The target is the DUF4406 domain-containing protein from Treponema.

Target sequence: MKQLYLCGAVTKNPNYKQDFENARKRLIEADYGVISPVIFCKEDWDWNKCMRKGLEIIARNENLSIALIESEHESKGRDLELSIAKALGLEIKTVDEWVEETK

Starting nanobody, numbered sequentially: QLQLVESGGGLVQPGGSLRLSCEASGSLSSDALLAWYRQAPGKQRELVAWILSSGVLAYADSVKGRFTISRDNAKNTVYLQMNSLRPEDTAIYYCAAIQFRDGDYDFHWGKGTPVTVSS

Computed backbone of the complex, before any changes:
Amino acid sequence: MKQLYLCGAVTKNPNYKQDFENARKRLIEADYGVISPVIFCKEDWDWNKCMRKGLEIIARNENLSIALIESEHESKGRDLELSIAKALGLEIKTVDEWVEETK
Amino acid sequence: QLQLVESGGGLVQPGGSLRLSCEASGSLSSDALLAWYRQAPGKQRELVAWILSSGVLAYADSVKGRFTISRDNAKNTVYLQMNSLRPEDTAIYYCAAIQFRDGDYDFHWGKGTPVTVSS
């Protein structure tokens, strides 16, 4: 089962929790494993702790791929995660592209 | 104010080795991410390697198995050991510190140290 890390806009995106949950449900239905910051970040964690944990997960999992949640909102966190994922040679596709591959 | 000073660059033959050093002066947070980037002529700056304060590290695919990043917290210094160098590793190498703040982060860059791999 391919593992996908959900990457998307959180800062300045008032709907980020719903965006991530919708993406997760679609990907799980398409038989992917999904790692989502909205799930692994505890309620009492600040943005910095969540960001550091996400970077650690990406850095430690060489078989991880990235599912990008498209948004017009700016997000430094998403941009840093994508930069690192590109440097690691991880496969990056949008949620729609991952779902389409299973059809 | 945080300053990053790189050293150890130079001219080396293909297959050779170099060790880059980057010393941080000023206040460096204990949770900062330290990294090496490089920029070849006519190309965009790209990430080469990084190391979290926890010791977790990662490398760009193009350098895996050849480059090793490490840090010495007592000296506030990050190193890049570059082995089996190839002409395509020719670039200006930059040290970077990524310091996290509430809801944001800042890059701090060194001035760079040039590395040339040529016969």

All structures and outcomes described here were computed from models of the binding interface, not measured.

## Variant 1: L33I/L52R/Y105G

In the starting binder, Leu33 grazed target Leu55, Leu52 rested against target Glu56, and Tyr105 lay on target Lys76 and Leu80, hydrogen-bonding to the lysine's backbone. The calculation disfavored replacing all three. No reliable binding pose emerged, possibly because glycine cannot cover the tyrosine's surface, though any of the substitutions could be responsible.

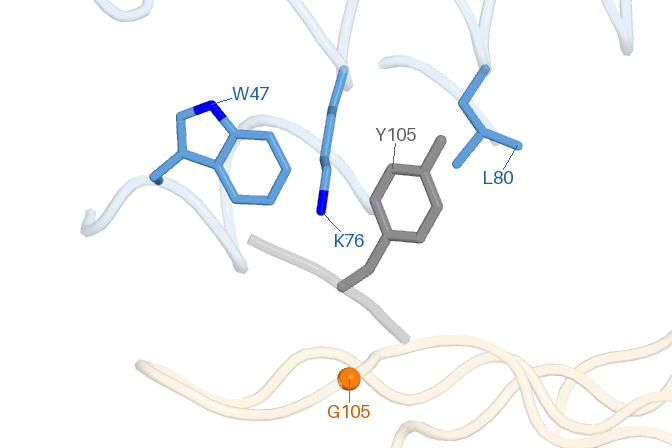
Y105G overlaid on the earlier pose near target Trp47, Lys76 and Leu80, with the old side chain gray, the new orange and target residues blue. The close-ups each come from a single predicted structure, whose polar contacts are dashed; the text counts only contacts that most of the models share.

## Variant 2: L57Y/Y59V/D102P

In CDR2, Leu57 brushed target Ala59, and Tyr59 brushed target Ala87 and Leu88. In CDR3, Asp102 sat near the similarly charged target Asp46. This combination was expected to help and became the baseline. The new residues made only faint contacts, but binder Ala60 and Ile98 settled against target Ala87 and Leu80, respectively, suggesting an indirect benefit.

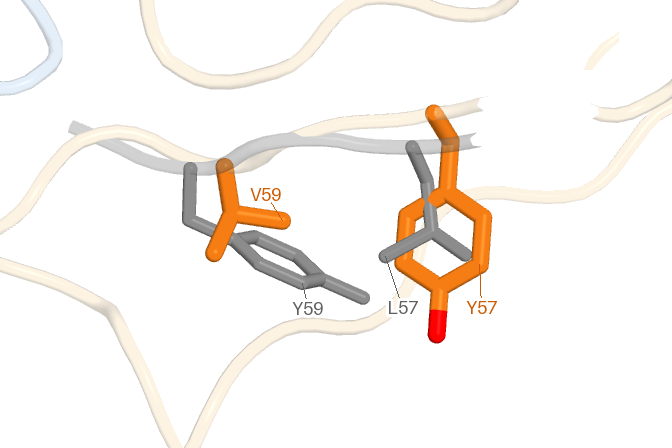
Y59V and L57Y, with no target residue close enough to draw.

## Variant 3: S54T/R101D/Y105G

Binder Ser54 skimmed target Glu56, Arg101 lay near the positive target Lys76, and Tyr105 held that lysine and target Leu80. The variant was strongly disfavored and could not be placed with confidence. It shared Y105G with the first variant, casting suspicion on the missing ring without isolating it.

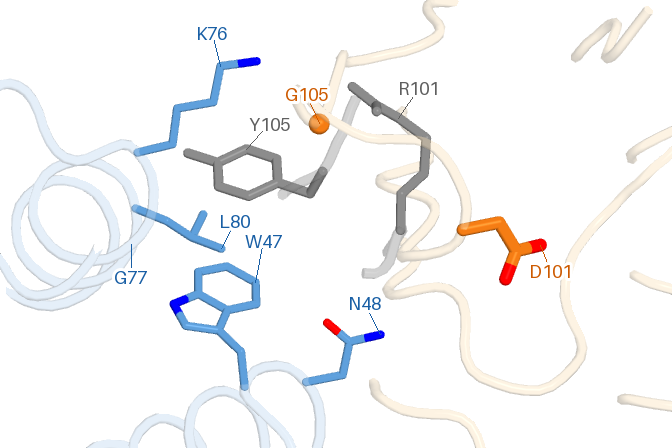
Y105G and R101D overlaid on the earlier pose near target Asn48, Lys76 and Leu80.

## Variant 4: A58F

The methyl group of binder Ala58 nestled against target Ala59 and Leu88. Phenylalanine here was expected to hurt badly. The model found no dependable pose, probably because this close approach to the target's helices left no room for a ring.

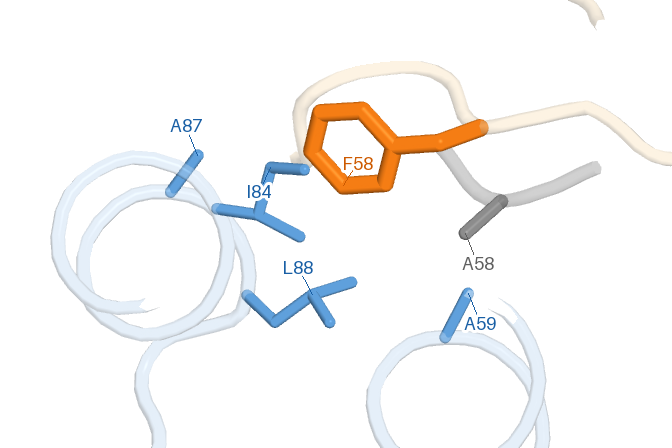
A58F with target Ala59, Ile84, Ala87 and Leu88.

## Variant 5: L52N

Binder Leu52 leaned on target Glu56. Asparagine made little predicted difference, and the baseline kept leucine. The shorter, polar side chain had no consistent target contact, suggesting that the original packing contributed little in this design.

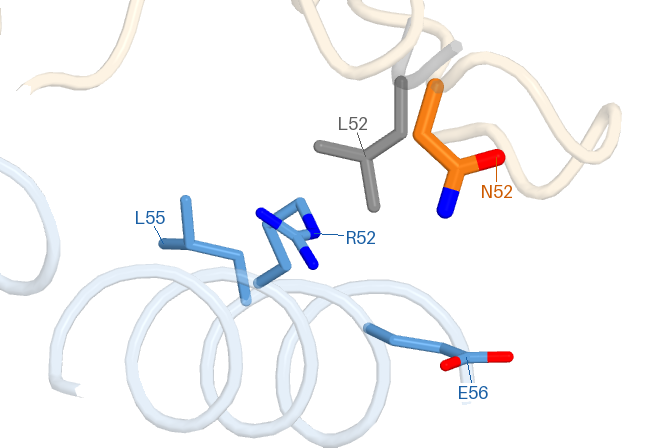
L52N with target Arg52, Leu55 and Glu56.

## Variant 6: F100L

Binder Phe100 lay against target Trp47, Asn48, Met51 and Arg52. The calculation disfavored leucine, and the pose became uncertain. Hydrophobicity alone seemed insufficient, as a broad, flat ring can cover more of a helix face than leucine can.

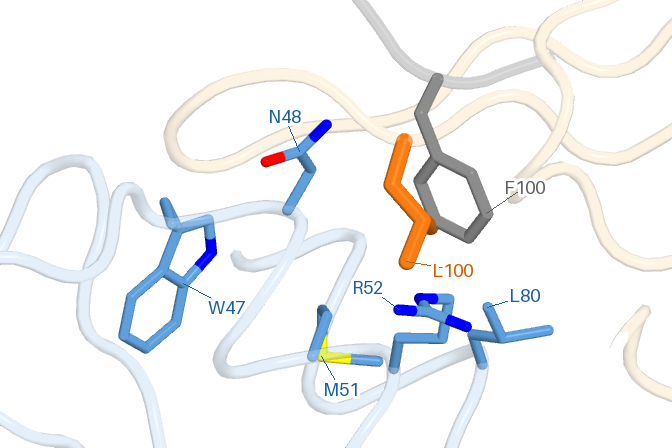
F100L with target Trp47, Asn48, Met51, Arg52 and Leu80.

## Variant 7: A58Y/F100I

These substitutions replaced binder Ala58, tucked against target Ala59 and Leu88, and binder Phe100, on the helix bearing target Met51. Together they were expected to hurt greatly. No convincing pose remained, plausibly reflecting crowding at one site and lost coverage at the other.

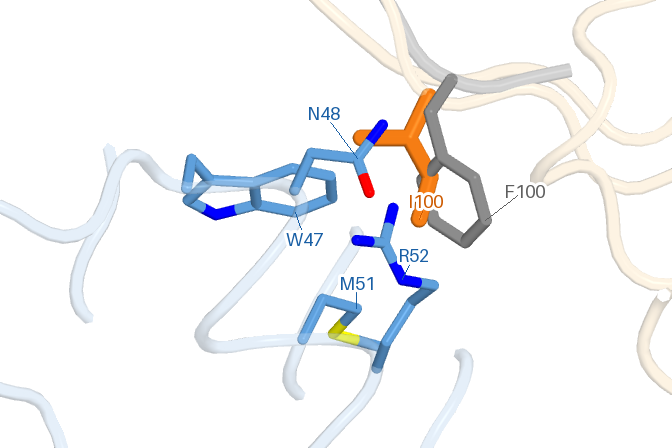
F100I with target Trp47, Asn48, Met51 and Arg52.

## Variant 8: Y57N/F100V

Binder Tyr57 just reached target Ala59, whereas Phe100 spanned target Trp47, Asn48, Met51 and Arg52. This pair was heavily disfavored, with no trustworthy pose. Small, branched valine probably could not stand in for the ring, although Y57N may have contributed.

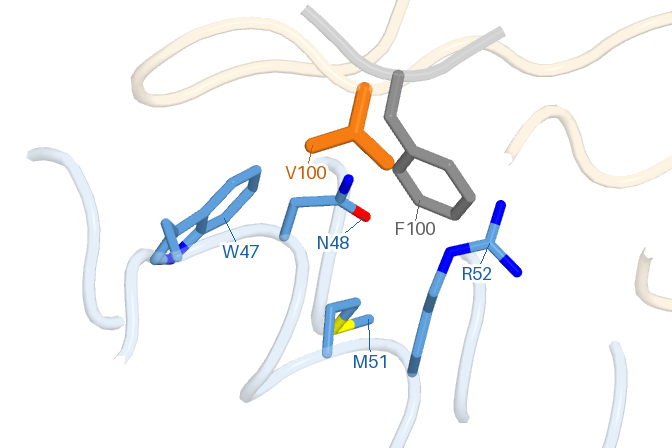
F100V with target Trp47, Asn48, Met51 and Arg52.

## Variant 9: G103S

Binder Gly103 made glancing contact with target Thr11 and Trp47. Serine was favored by the calculation and carried forward. Its own contacts stayed light, but binder Asp31 gained a hydrogen bond to target Asn48, Leu52 reached target Leu55, and Pro102 formed a backbone-to-backbone hydrogen bond with target Trp47. Replacing flexible glycine may have steadied CDR3.

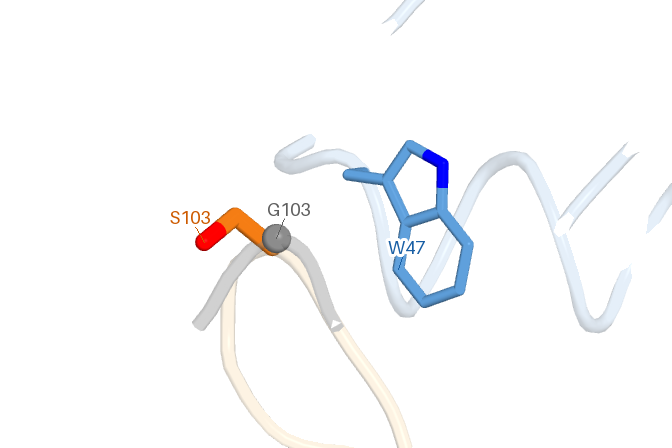
G103S beside target Trp47.

## Variant 10: V59N

Binder Val59 only grazed target Leu88. The calculation was indifferent to asparagine, so valine stayed. The faint contact persisted, as might suit a peripheral position, and a salt bridge from binder Lys64 to target Glu62 disappeared without evident cost.

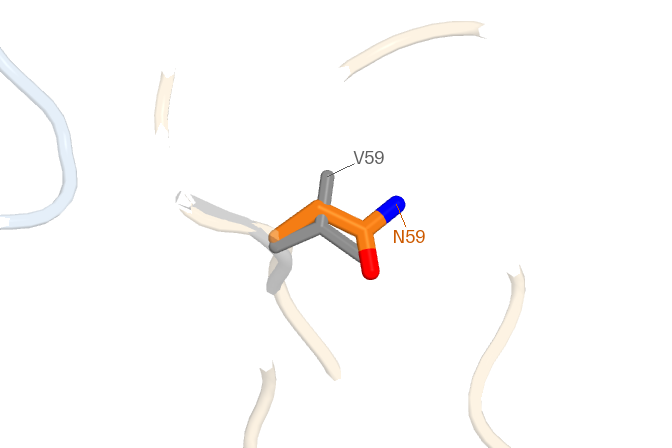
V59N, with no target residue near enough to show.

## Variant 11: W50L

Bulky binder Trp50 pressed against target Leu55, Ala59 and Ile84. Leucine was expected to help and joined the baseline. It retained only the Ile84 contact, but binder Ser54 gained a hydrogen bond to target Glu56, while Phe100 added packing with target Leu55 and a backbone hydrogen bond to target Asn48.

Meanwhile, binder Leu47 lost its packing with target Ile84, and binder Ala60 and Asp61 lost interactions with target Ala87. The smaller side chain may have let the nanobody settle differently, trading these contacts for more useful ones.

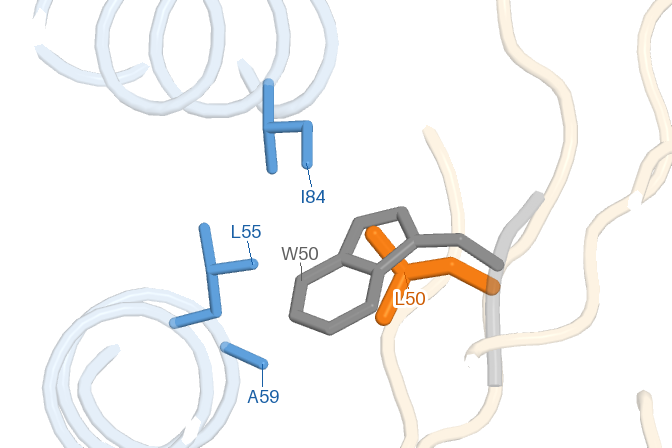
W50L with target Leu55, Ala59 and Ile84.

## Variant 12: V56K/P102M/S103L

Binder Val56 rested on target Glu56 and Arg60. Pro102 brushed target Trp47 and Asn48, and binder Ser103 skimmed the same tryptophan. The calculation strongly disfavored this set. Lys56 formed a salt bridge with target Glu56 but approached the positive target Arg60, and Leu103 packed against target Trp47. Binder Leu52 lost target Leu55, and Ser54 lost its hydrogen bond. Repulsion and these losses may have outweighed the gains.

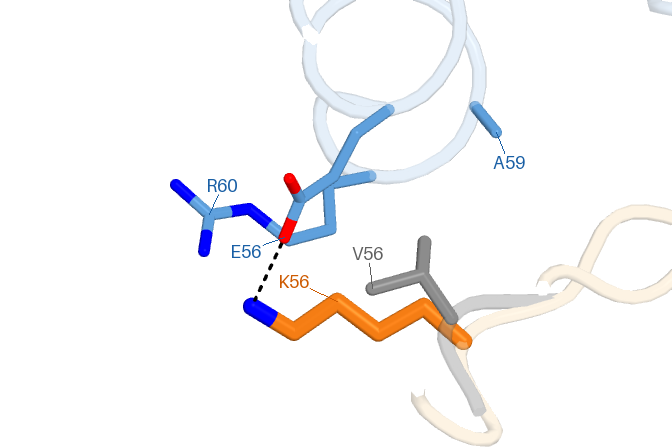
V56K with target Glu56, Ala59 and Arg60.

## Variant 13: P102V

Binder Pro102 lay at the fringe of target Trp47 and Asn48. Valine was expected neither to help nor to hurt, and was not kept. Its contacts were equally faint, suggesting that proline's rigid ring was not essential.

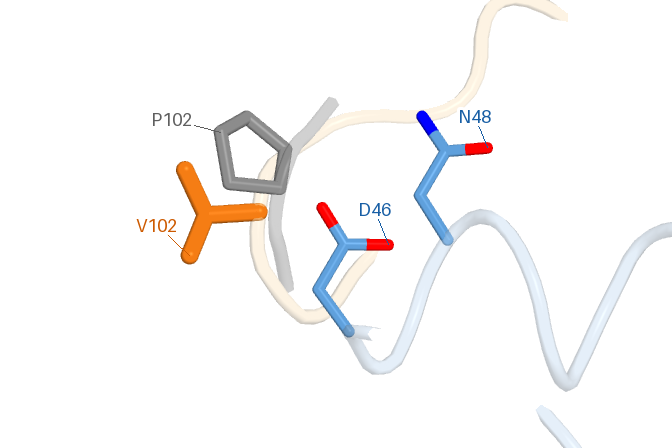
P102V with target Asp46 and Asn48.

## Variant 14: P102E/F107I

Binder Pro102 lightly touched target Trp47 and Asn48, as Phe107 did target Leu80. Favored by the calculation, this pair became the baseline. Glu102 kept the same light contacts and Ile107 had no persistent ones, so the contacts did not explain the gain.

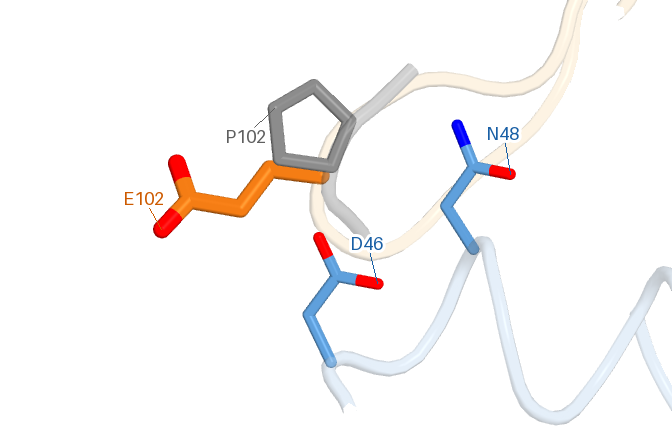
P102E with target Asp46 and Asn48.

## Variant 15: S54K/Y105V

Binder Ser54 hydrogen-bonded to target Glu56, while Tyr105 covered target Lys76 and Leu80 and made a backbone hydrogen bond to the lysine. Changing both was expected to hurt severely. Lys54 found no stable partner, and Val105 kept the packing without the hydrogen bond. Binder Val56 also lost target Arg60. These losses probably outweighed new contacts elsewhere, including binder Phe100 against target Leu80.

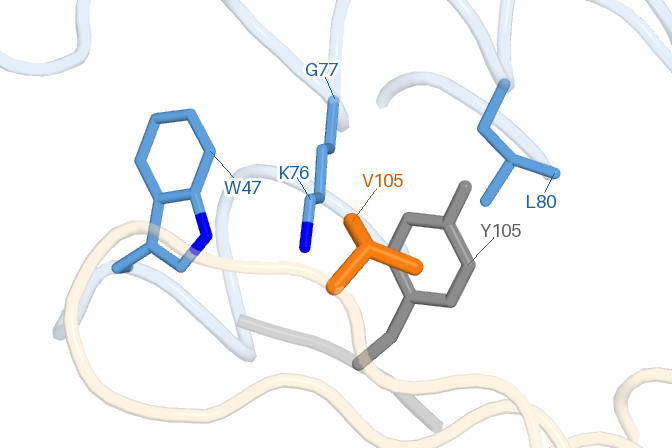
Y105V with target Trp47, Lys76, Gly77 and Leu80.

## Variant 16: L50I/E102D/S103E

Binder Leu50 sat against target Ile84, Glu102 grazed target Trp47 and Asn48, and Ser103 grazed target Thr11 and Trp47. The calculation disfavored the variant. Ile50 preserved its packing, Asp102 had no lasting contact, and Glu103 lay against target Trp47. Binder Phe100 also gained that tryptophan but lost target Leu55 and its hydrogen bond to target Asn48. That shift may have been costly, despite added polar contacts from binder Lys64 and Tyr105.

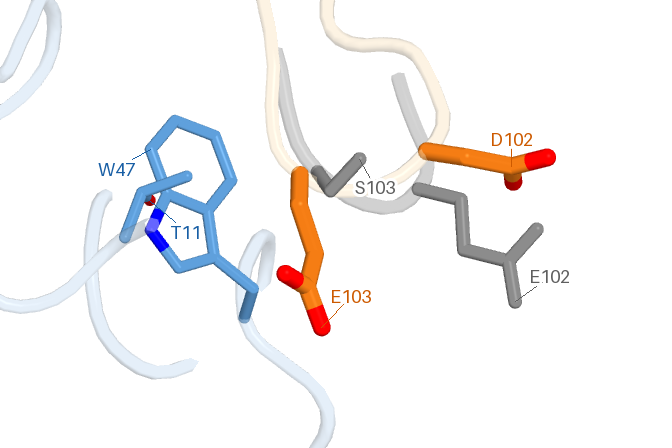
S103E and E102D with target Thr11 and Trp47.

## The resulting design

The best design was variant 14, which carried W50L/L57Y/Y59V/D102E/G103S/F107I relative to the starting nanobody. It was strongly favored over that start, and its interface was predicted with confidence.

Final sequence: QLQLVESGGGLVQPGGSLRLSCEASGSLSSDALLAWYRQAPGKQRELVALILSSGVYAVADSVKGRFTISRDNAKNTVYLQMNSLRPEDTAIYYCAAIQFRESDYDIHWGKGTPVTVSS

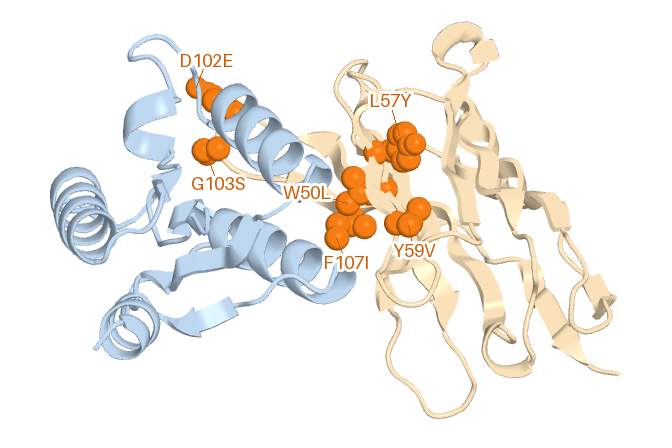
The final complex, with the target pale blue, the binder pale orange and side chains that differ from the start as orange spheres.

Against this largely helical site, the predictions favor two aromatic residues in CDR3: Phe100 on target Asn48, Met51, Arg52 and Leu55, and Tyr105 on target Lys76 and Leu80. Acidic binder residues Asp31 and Asp104, never varied, complement target Arg52 and Lys76. Aliphatic side chains cover the hydrophobic surface, with binder Leu47 and Leu50 on target Ile84, Ile98 on target Leu80, and a small Ala58 against target Ala59 and Leu88. Around target Glu56, the favored binder offers a hydrogen bond from Ser54 and packing from Leu52 and Val56.

The calculations prefer leucine to tryptophan at binder position 50 and serine to glycine at 103, while tolerating some variety at 59 and 102. They argue against a bulky ring at 58 or a smaller aliphatic residue at 100. On the evidence of combined substitutions only, they also discourage removing Tyr105 or placing lysine at binder positions 54 or 56.